# Side-chain requirements for a minibinder against YkoP

The site on YkoP, an uncharacterized protein from Bacillus subtilis, poses a problem of mixed chemistry. Its helices and loops place nonpolar side chains beside charged ones, so a binder must cover the former without stranding the latter away from water. Every structure and binding effect described here is a computed prediction, not a measurement.

Target sequence: MKTCFLSIWRVVDPIYFFFSRLSLIDNDQKSVFRVRLTKYKGHHVVLSDGTHIRKNDVLVKIHLHNIKLIRELQSIESAVRKGIIIYQKVYQSMPLLLDYINNHKKSEKIKGIIGITMLDKGVERLGFDVITPVNPFYRCFKKVSHVPILYLTSKPVSLRHLPNSSYLFISKEKLQKTYQKKD

Starting 92-residue binder: SKKPPEIAANFVEDRIEAEGLDGLSKETKDTWKEAGRLLAKEPMERDEKIEEVEDVLRELVKAYGLKVSEQGIKVIVNAFKDLEGFYKIFQN

Folding the sequences together gives this model.
């Protein structure tokens, strides 16, 4: 069984070895992130390190989406192992985000990083603050209605597009303290 | 870089906190984290379903003589579900 043999090989020491091999294959893209500069248009937030993010502050917007990585993981049967590998890949990409900011023409204007995710576990250990911009009306409605409101317009509107996404923030200073040249 | 057993132990610790179990003894938390480390090292030859993770965990706990309650089993499995979630976000 090739799949069983590969699983044994990959579990022993070498989820790290397997992860390193994926990194080599993905060298043309050094990060699992797609990035662009953006001006923040949301409400004022204060990060855990005391950094204030205000309207029109310049942030690097990240998107955690990499079709090449997903294709490279197709040979792995375990979703848990895929998740571990993706977490390692995200972790390894964090110093690359710092490098991007430090080498950018507008480095001095960049306050930090913003992203959008459905995940709230594990990202805090990466240094992110998780902020859920929940509309108070929607939150109240959601708690009252555990009923399958999801069937109201199932065809034209996916429930996955409802505003329950979380924002991830990390300040430039925290990114530097956490990832600058210690690893 | 972080190695897989340490990633698993960190997710177990995070799940303990998320479920309001901070009052557990250090020994209990450390035991659950160690079970998570061992589970992350285990070669899983079968399939990718989370149900198999619980069975493997129970075998490991017994084999290593670790004292992990049913609550601890559920917490560790949920931590591995959190890890699985990193993969599922990329499936759009």
């Amino acid at each position: 069984m090739k799949t069983c043999f590969l699983s044994i090989w990959r579990v022993v020491d070498p989820i790290y070895f397997f992860f390193s091999r994926l990194s080599l294959i993905d060298n043309d893209q050094k990060s699992v992130f797609r990035v662009r500069l953006t001006k923040y248009k949301g409400h004022h937030v204060v990060l855990s390190d005391g950094t204030h993010i205000r309207k029109n502050d310049v942030l690097v917007k990240i998107h955690l989406h990499n079709i090449k990585l997903i294709r490279e993981l197709q040979s792995i049967e375990s979703a848990v192992r895929k998740g571990i590998i993706i977490y390692q890949k995200v972790y390894q990409s964090m110093p690359l985000l710092l490098d991007y900011i430090n080498n950018h023409k507008k480095s001095e204007k960049i306050k930090g990083i913003i992203g959008i995710t459905m995940l709230d576990k594990g990202v805090e250990r990466l240094g992110f603050d998780v902020i859920t911009p929940v509309n108070p009306f929607y939150r109240c409605f959601k708690k009252v209605s555990h009923v399958p409101i999801l069937y109201l317009t199932s065809k034209p509107v996916s429930l996955r597009h409802l505003p329950n996404s979380s924002y991830l923030f990390i300040s430039k200073e925290k990114l530097q303290k956490t990832y600058q040249k210690k690893d | 870089s972080k190695k897989p057993p340490e990633i698993a132990a960190n997710f177990v610790e995070d799940r303990i906190e998320a479920e309001g179990l901070d009052g557990l003894s250090k020994e209990t938390k450390d035991t659950w984290k160690e079970a998570g480390r061992l589970l992350a090292k285990e070669p899983m030859e079968r399939d990718e379903k989370i149900e198999e993770v619980e069975d493997v965990l129970r075998e490991l706990v017994k084999a290593y003589g670790l004292k992990v309650s049913e609550q601890g089993i559920k917490v560790i499995v949920n931590a591995f579900k959190d890890l699985e979630g990193f993969y599922k976000i990329f499936q759009n």

Each step edits the parent, meaning the best binder so far, and ranks the variant against it. Edits are carried forward only where stated.

## 1. p.Lys2Asn + p.Lys3Tyr

In the binder's opening loop, Lys2 lies against target Tyr91 and makes a backbone hydrogen bond to target Gln88, which Lys3 grazes. With both edits, the binder is predicted to grip worse. Its pose is too uncertain to suggest why, and neither edit can be blamed alone.

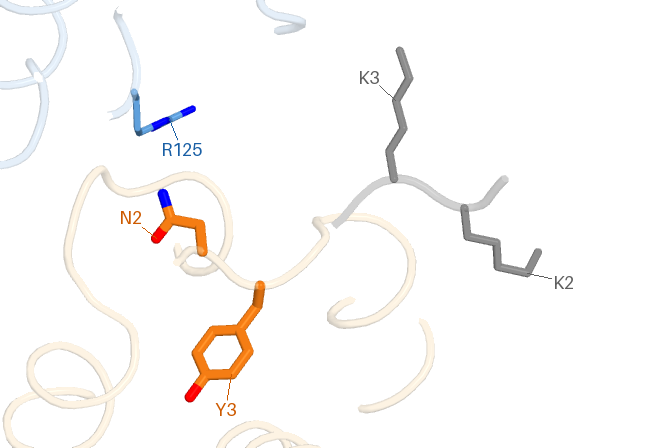
p.Lys2Asn + p.Lys3Tyr with target Arg125, showing old side chains in gray (overlaid on the new pose), new ones in orange and target residues in blue. Each close-up shows one of several predicted models, with close polar atoms joined by dashes; some don't hold up in repeat predictions, and the text doesn't count them.

## 2. p.Pro4Leu + p.Phe90Leu

Pro4, in binder helix 1, touches target Ile84; Phe90, in helix 4, meets target Leu64, His65, Ile70 and Ile86. Predicted engagement is comparable to the parent's. Both positions stay nonpolar, which may explain the tolerance, although the pose is unreliable.

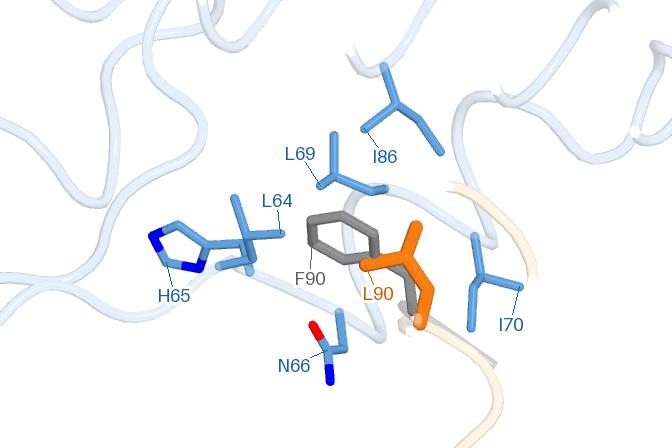
p.Phe90Leu among target Leu64, His65, Ile70 and Ile86.

## 3. p.Ile50Leu

Ile50, in binder helix 3, has no consistent target contact. The variant is modelled as equivalent to the parent. Its placement is uncertain, but exchanging isomers here plausibly changes little.

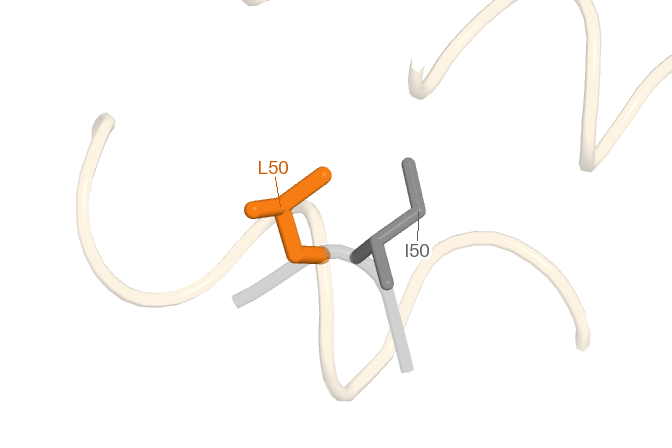
Overlay of p.Ile50Leu, with no target residue near enough to draw.

## 4. p.Gly85Phe

Gly85, in binder helix 4, only brushes target Leu119. With phenylalanine, the binder is expected to grip about the same. The ring reaches target Met118, but binder Phe86 leaves target Gly83 and Ile86, and like charges approach elsewhere, perhaps cancelling the gain.

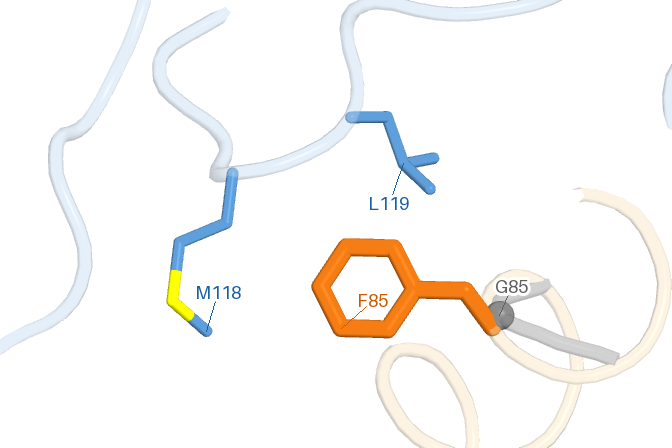
p.Gly85Phe beside target Met118 and Leu119.

## 5. p.Lys2Met

Binder Lys2 rests against target Tyr91, its backbone bonded to target Gln88. Predicted engagement improves, and the edit is carried forward. Met2 keeps these contacts, while binder Ala40 gains a backbone hydrogen bond to target Arg81. An uncharged chain may suit the tyrosine surface because it costs less to remove from water.

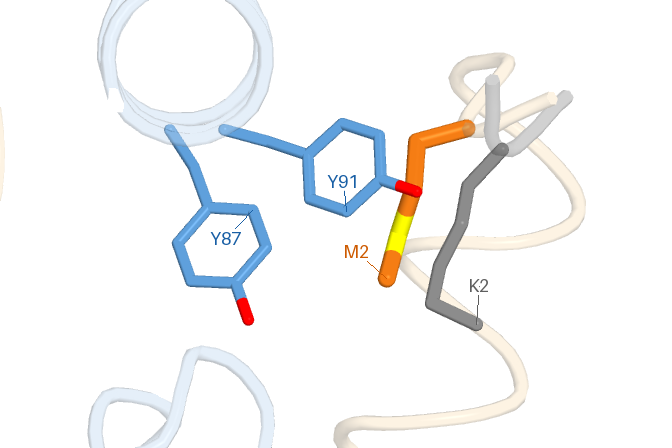
p.Lys2Met beside target Tyr87 and Tyr91.

## 6. p.Phe86Leu

Phe86, in binder helix 4, contacts target Gly83, Ile86, Tyr87, Leu119 and Val123. The variant is computed to bind much like the parent. Leucine loses target Ile86 and Val123 but keeps the rest, apparently enough nonpolar coverage in this setting.

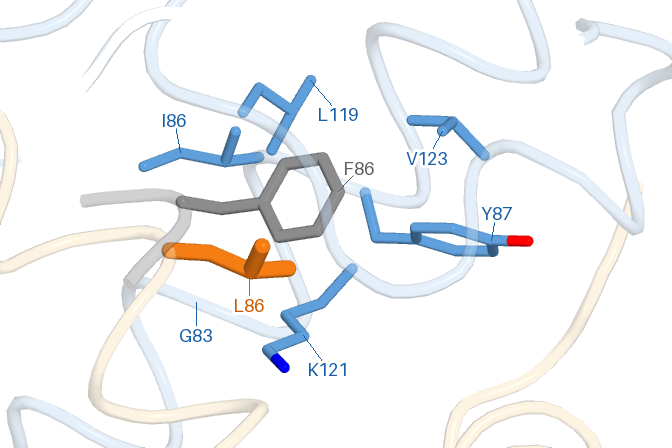
p.Phe86Leu among target Gly83, Ile86, Tyr87, Leu119 and Val123.

## 7. p.Pro43Val

Pro43, in binder helix 2, makes only glancing contact with target Arg81. With valine, the binder is predicted to grip far better and becomes the parent. In a shifted pose, Val43 sits against target Val80 and Arg81 and hydrogen-bonds to the latter through its backbone. Binder Met44 also reaches target Ile84 and Ile85. Removing proline's ring frees an amide and relaxes the backbone, which may let this segment seat more closely.

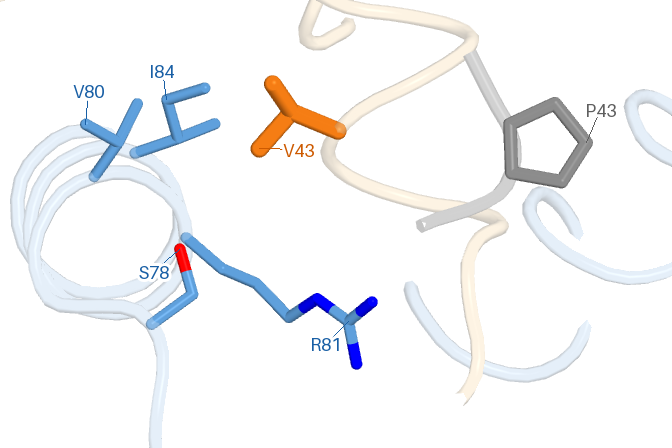
Overlay of p.Pro43Val with target Ser78, Val80, Arg81 and Ile84.

## 8. p.Met44Glu

Binder Met44 now covers target Arg81, Ile84 and Ile85. Modelled engagement with glutamate is comparable to the parent's. Glu44 merely skims target Arg81, but binder Asp47 gains hydrogen bonds to the backbone of target Glu77 and Ser78, possibly offsetting the lost packing.

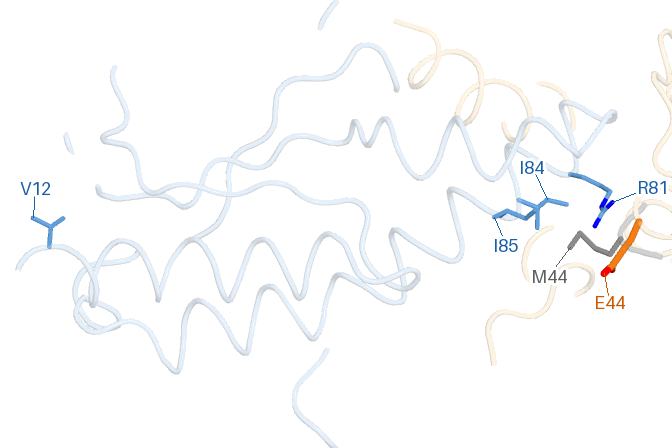
p.Met44Glu near target Arg81, Ile84 and Ile85.

## 9. p.Lys3Ser

Binder Lys3 scarcely reaches target Gln88. The variant is predicted to be an equivalent binder. Serine makes the same marginal contact, suggesting that this side chain contributes little.

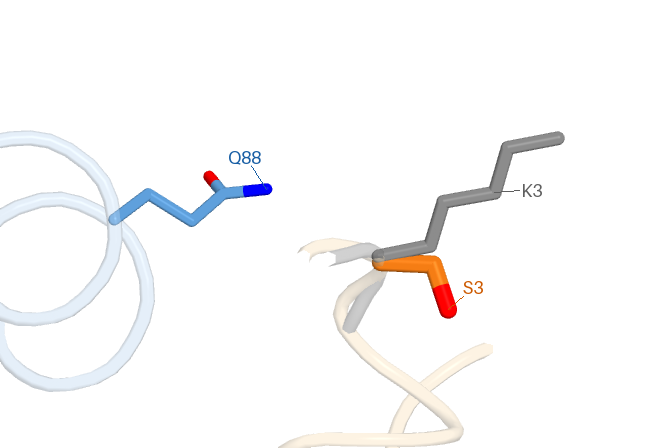
Overlay of p.Lys3Ser beside target Gln88.

## 10. p.Phe11Leu + p.Phe86Leu

Phe11, in binder helix 1, touches target Tyr87, Lys121 and Gly122; binder Phe86 meets target Ile86, Tyr87, Val90 and Leu119. With both leucines, the binder is expected to grip far worse. The pose moves, Leu11 only grazes target Arg125, and Leu86 retains just target Ile86 and Tyr87. Lost aromatic surface is a likely cause, although this step cannot apportion it between the edits.

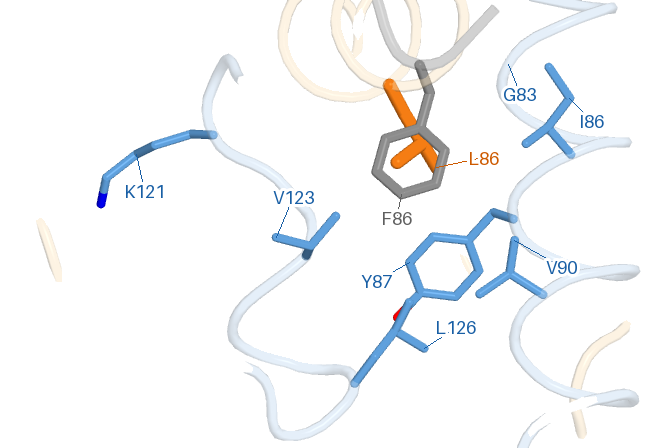
p.Phe86Leu among target Ile86, Tyr87, Val90 and Val123.

## 11. p.Lys3Ser + p.Asn10Glu

Binder Lys3 brushes target Gln88, and Asn10, in helix 1, lies against target Arg125. Predicted engagement is reduced. Glu10 forms a salt bridge with that arginine, while binder Glu13 loses its own. Because p.Lys3Ser alone is tolerated, the glutamate is the likelier cause.

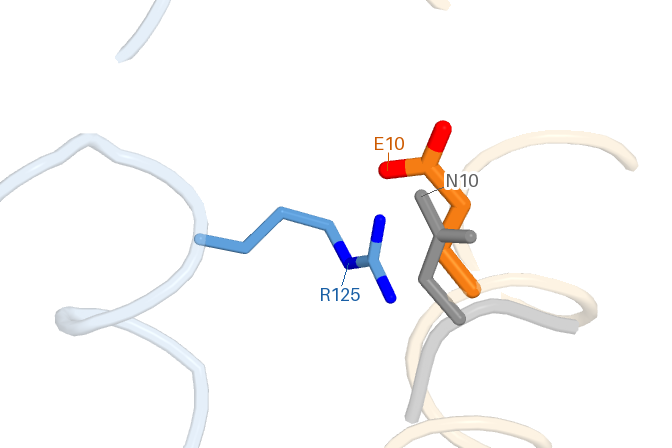
p.Asn10Glu beside target Arg125.

## 12. p.Pro4Asn

Binder Pro4 contacts target Ile84 and Gln88 in this parent. The variant is modelled as a compromised binder. Asn4 keeps only the isoleucine contact, and binder Val43 loses its packing against target Arg81. A polar amide may suit this spot less than proline or the leucine tolerated in step 2's pair.

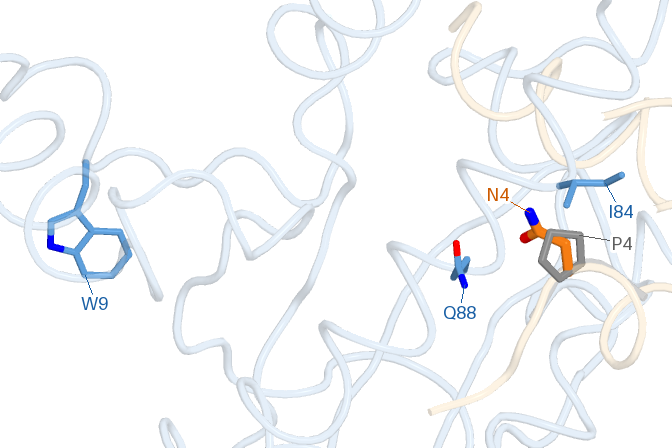
p.Pro4Asn near target Trp9, Ile84 and Gln88.

## 13. p.Phe86Met

Binder Phe86 lies among target Ile86, Tyr87, Val90 and Leu119. With methionine, the binder is predicted to grip worse. The pose changes, and Met86 gains target Gly83 but loses Val90 and Leu119. Since leucine is tolerated in an earlier parent, methionine's shape or flexibility is a likelier explanation than lost aromaticity alone.

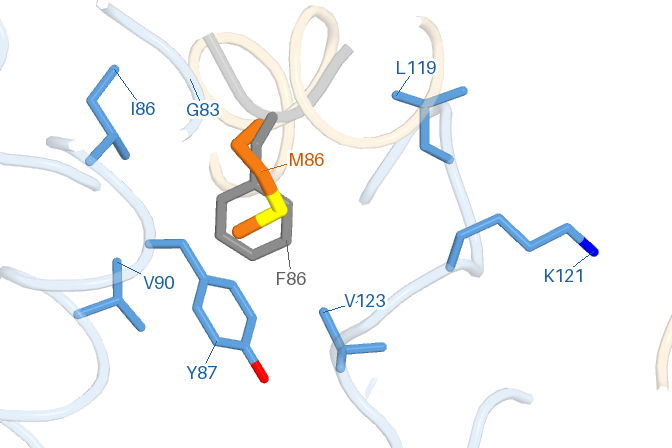
p.Phe86Met among target Gly83, Ile86, Tyr87, Val90 and Leu119.

## 14. p.Asn10Glu

Binder Asn10, which touches target Arg125, now changes alone. Computed engagement falls below the parent's. Again Glu10 pairs with the arginine as binder Glu13 loses its salt bridge, and binder Val43 loses its backbone bond to target Arg81. The added charge appears to displace an existing partner.

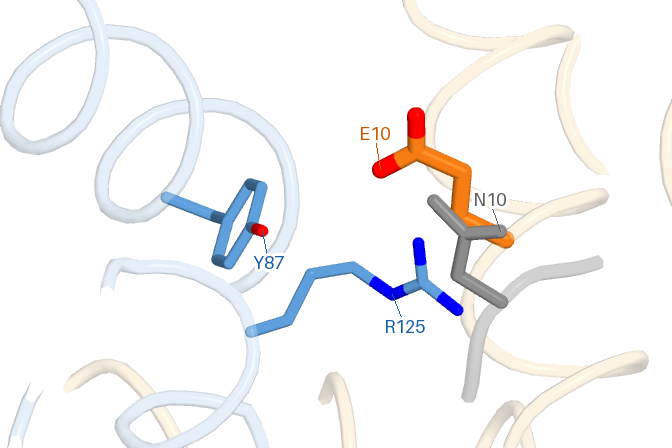
p.Asn10Glu with target Tyr87 and Arg125.

## 15. p.Asn10Asp

Binder Asn10, against target Arg125, becomes an acid of similar size. The variant is predicted to match the parent. In a shifted pose, Asp10 bridges to the arginine without displacing binder Glu13. The shorter chain may share this partner more easily than glutamate does, though without net benefit.

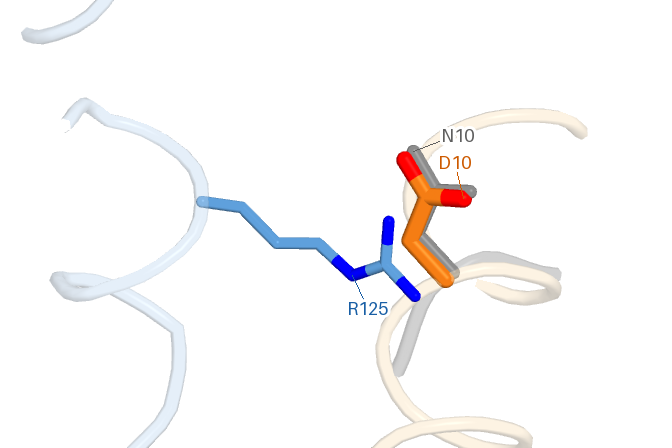
p.Asn10Asp beside target Arg125.

## 16. p.Phe11Thr

Binder Phe11 spans target Tyr87, Lys121 and Gly122. With threonine, the binder is expected to grip far worse. Thr11 holds no lasting target contact. Together with step 10, this suggests that smaller side chains cannot reach the surface the ring covers.

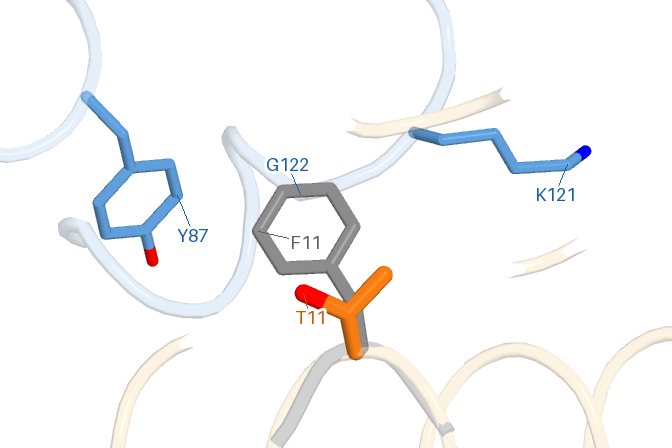
p.Phe11Thr with target Tyr87, Lys121 and Gly122.

## 17. p.Glu48Leu + p.Phe90Ile

Glu48, in a binder loop, has no stable target contact in this parent; binder Phe90 meets target Leu64, Leu69, Ile70 and Ile86. Predicted engagement improves, and both edits are carried forward. Leu48 makes a backbone hydrogen bond to target Ser78, and binder Asp47 bonds to the backbone of target Glu77 and Ser78. Ile90 trades target Leu64 for Asn66. Less negative charge near target Glu77 or a better fit at binder position 90 could be responsible; neither edit is tested alone.

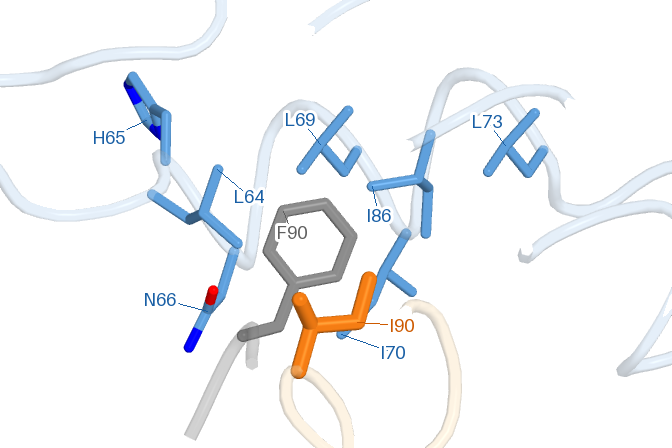
p.Phe90Ile among target Leu64, Asn66, Leu69, Ile70 and Ile86.

## 18. p.Lys49Gln

Lys49, in the same binder loop, lightly touches target Glu77, Ser78 and Val80. The variant is modelled as an equivalent binder. Gln49 skims those residues and target Ala79, probably too loosely to matter.

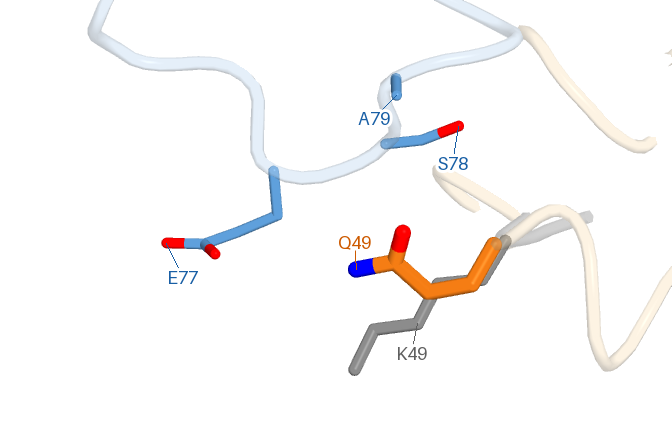
p.Lys49Gln near target Glu77, Ser78 and Ala79.

## The final design and what the target favors

The best design carries p.Lys2Met + p.Pro43Val + p.Glu48Leu + p.Phe90Ile. It is predicted to bind far better than the start, and its interface is modelled with confidence.

Final sequence: SMKPPEIAANFVEDRIEAEGLDGLSKETKDTWKEAGRLLAKEVMERDLKIEEVEDVLRELVKAYGLKVSEQGIKVIVNAFKDLEGFYKIIQN

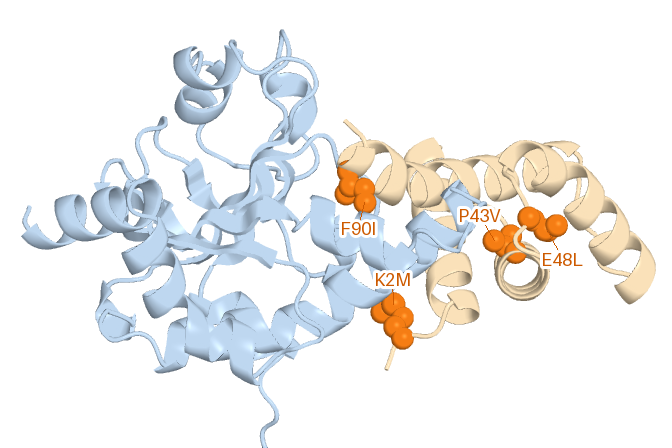
The final complex, with the target pale blue, the binder pale orange and side chains that differ from the start as orange spheres.

The predictions favor nonpolar coverage of the target helix running from Ala79 to Tyr91. On the binder, that means a large ring at position 11, valine rather than proline at 43, methionine at 2, and nonpolar residues at 4 and 90. Phenylalanine suits position 86, with leucine tolerated in one parent, while Leu48 and Ile90 are supported only as a pair. Around this core, binder Glu13 and Asp14 pair with target Arg125, and binder Asp47 with target Arg81.

The predictions argue against shrinking binder Phe11, or placing methionine at 86, asparagine at 4 or glutamate at 10. They also disfavor combining Asn2 with Tyr3. A new contact or salt bridge alone does not ensure better predicted binding, since existing interactions may give way to it.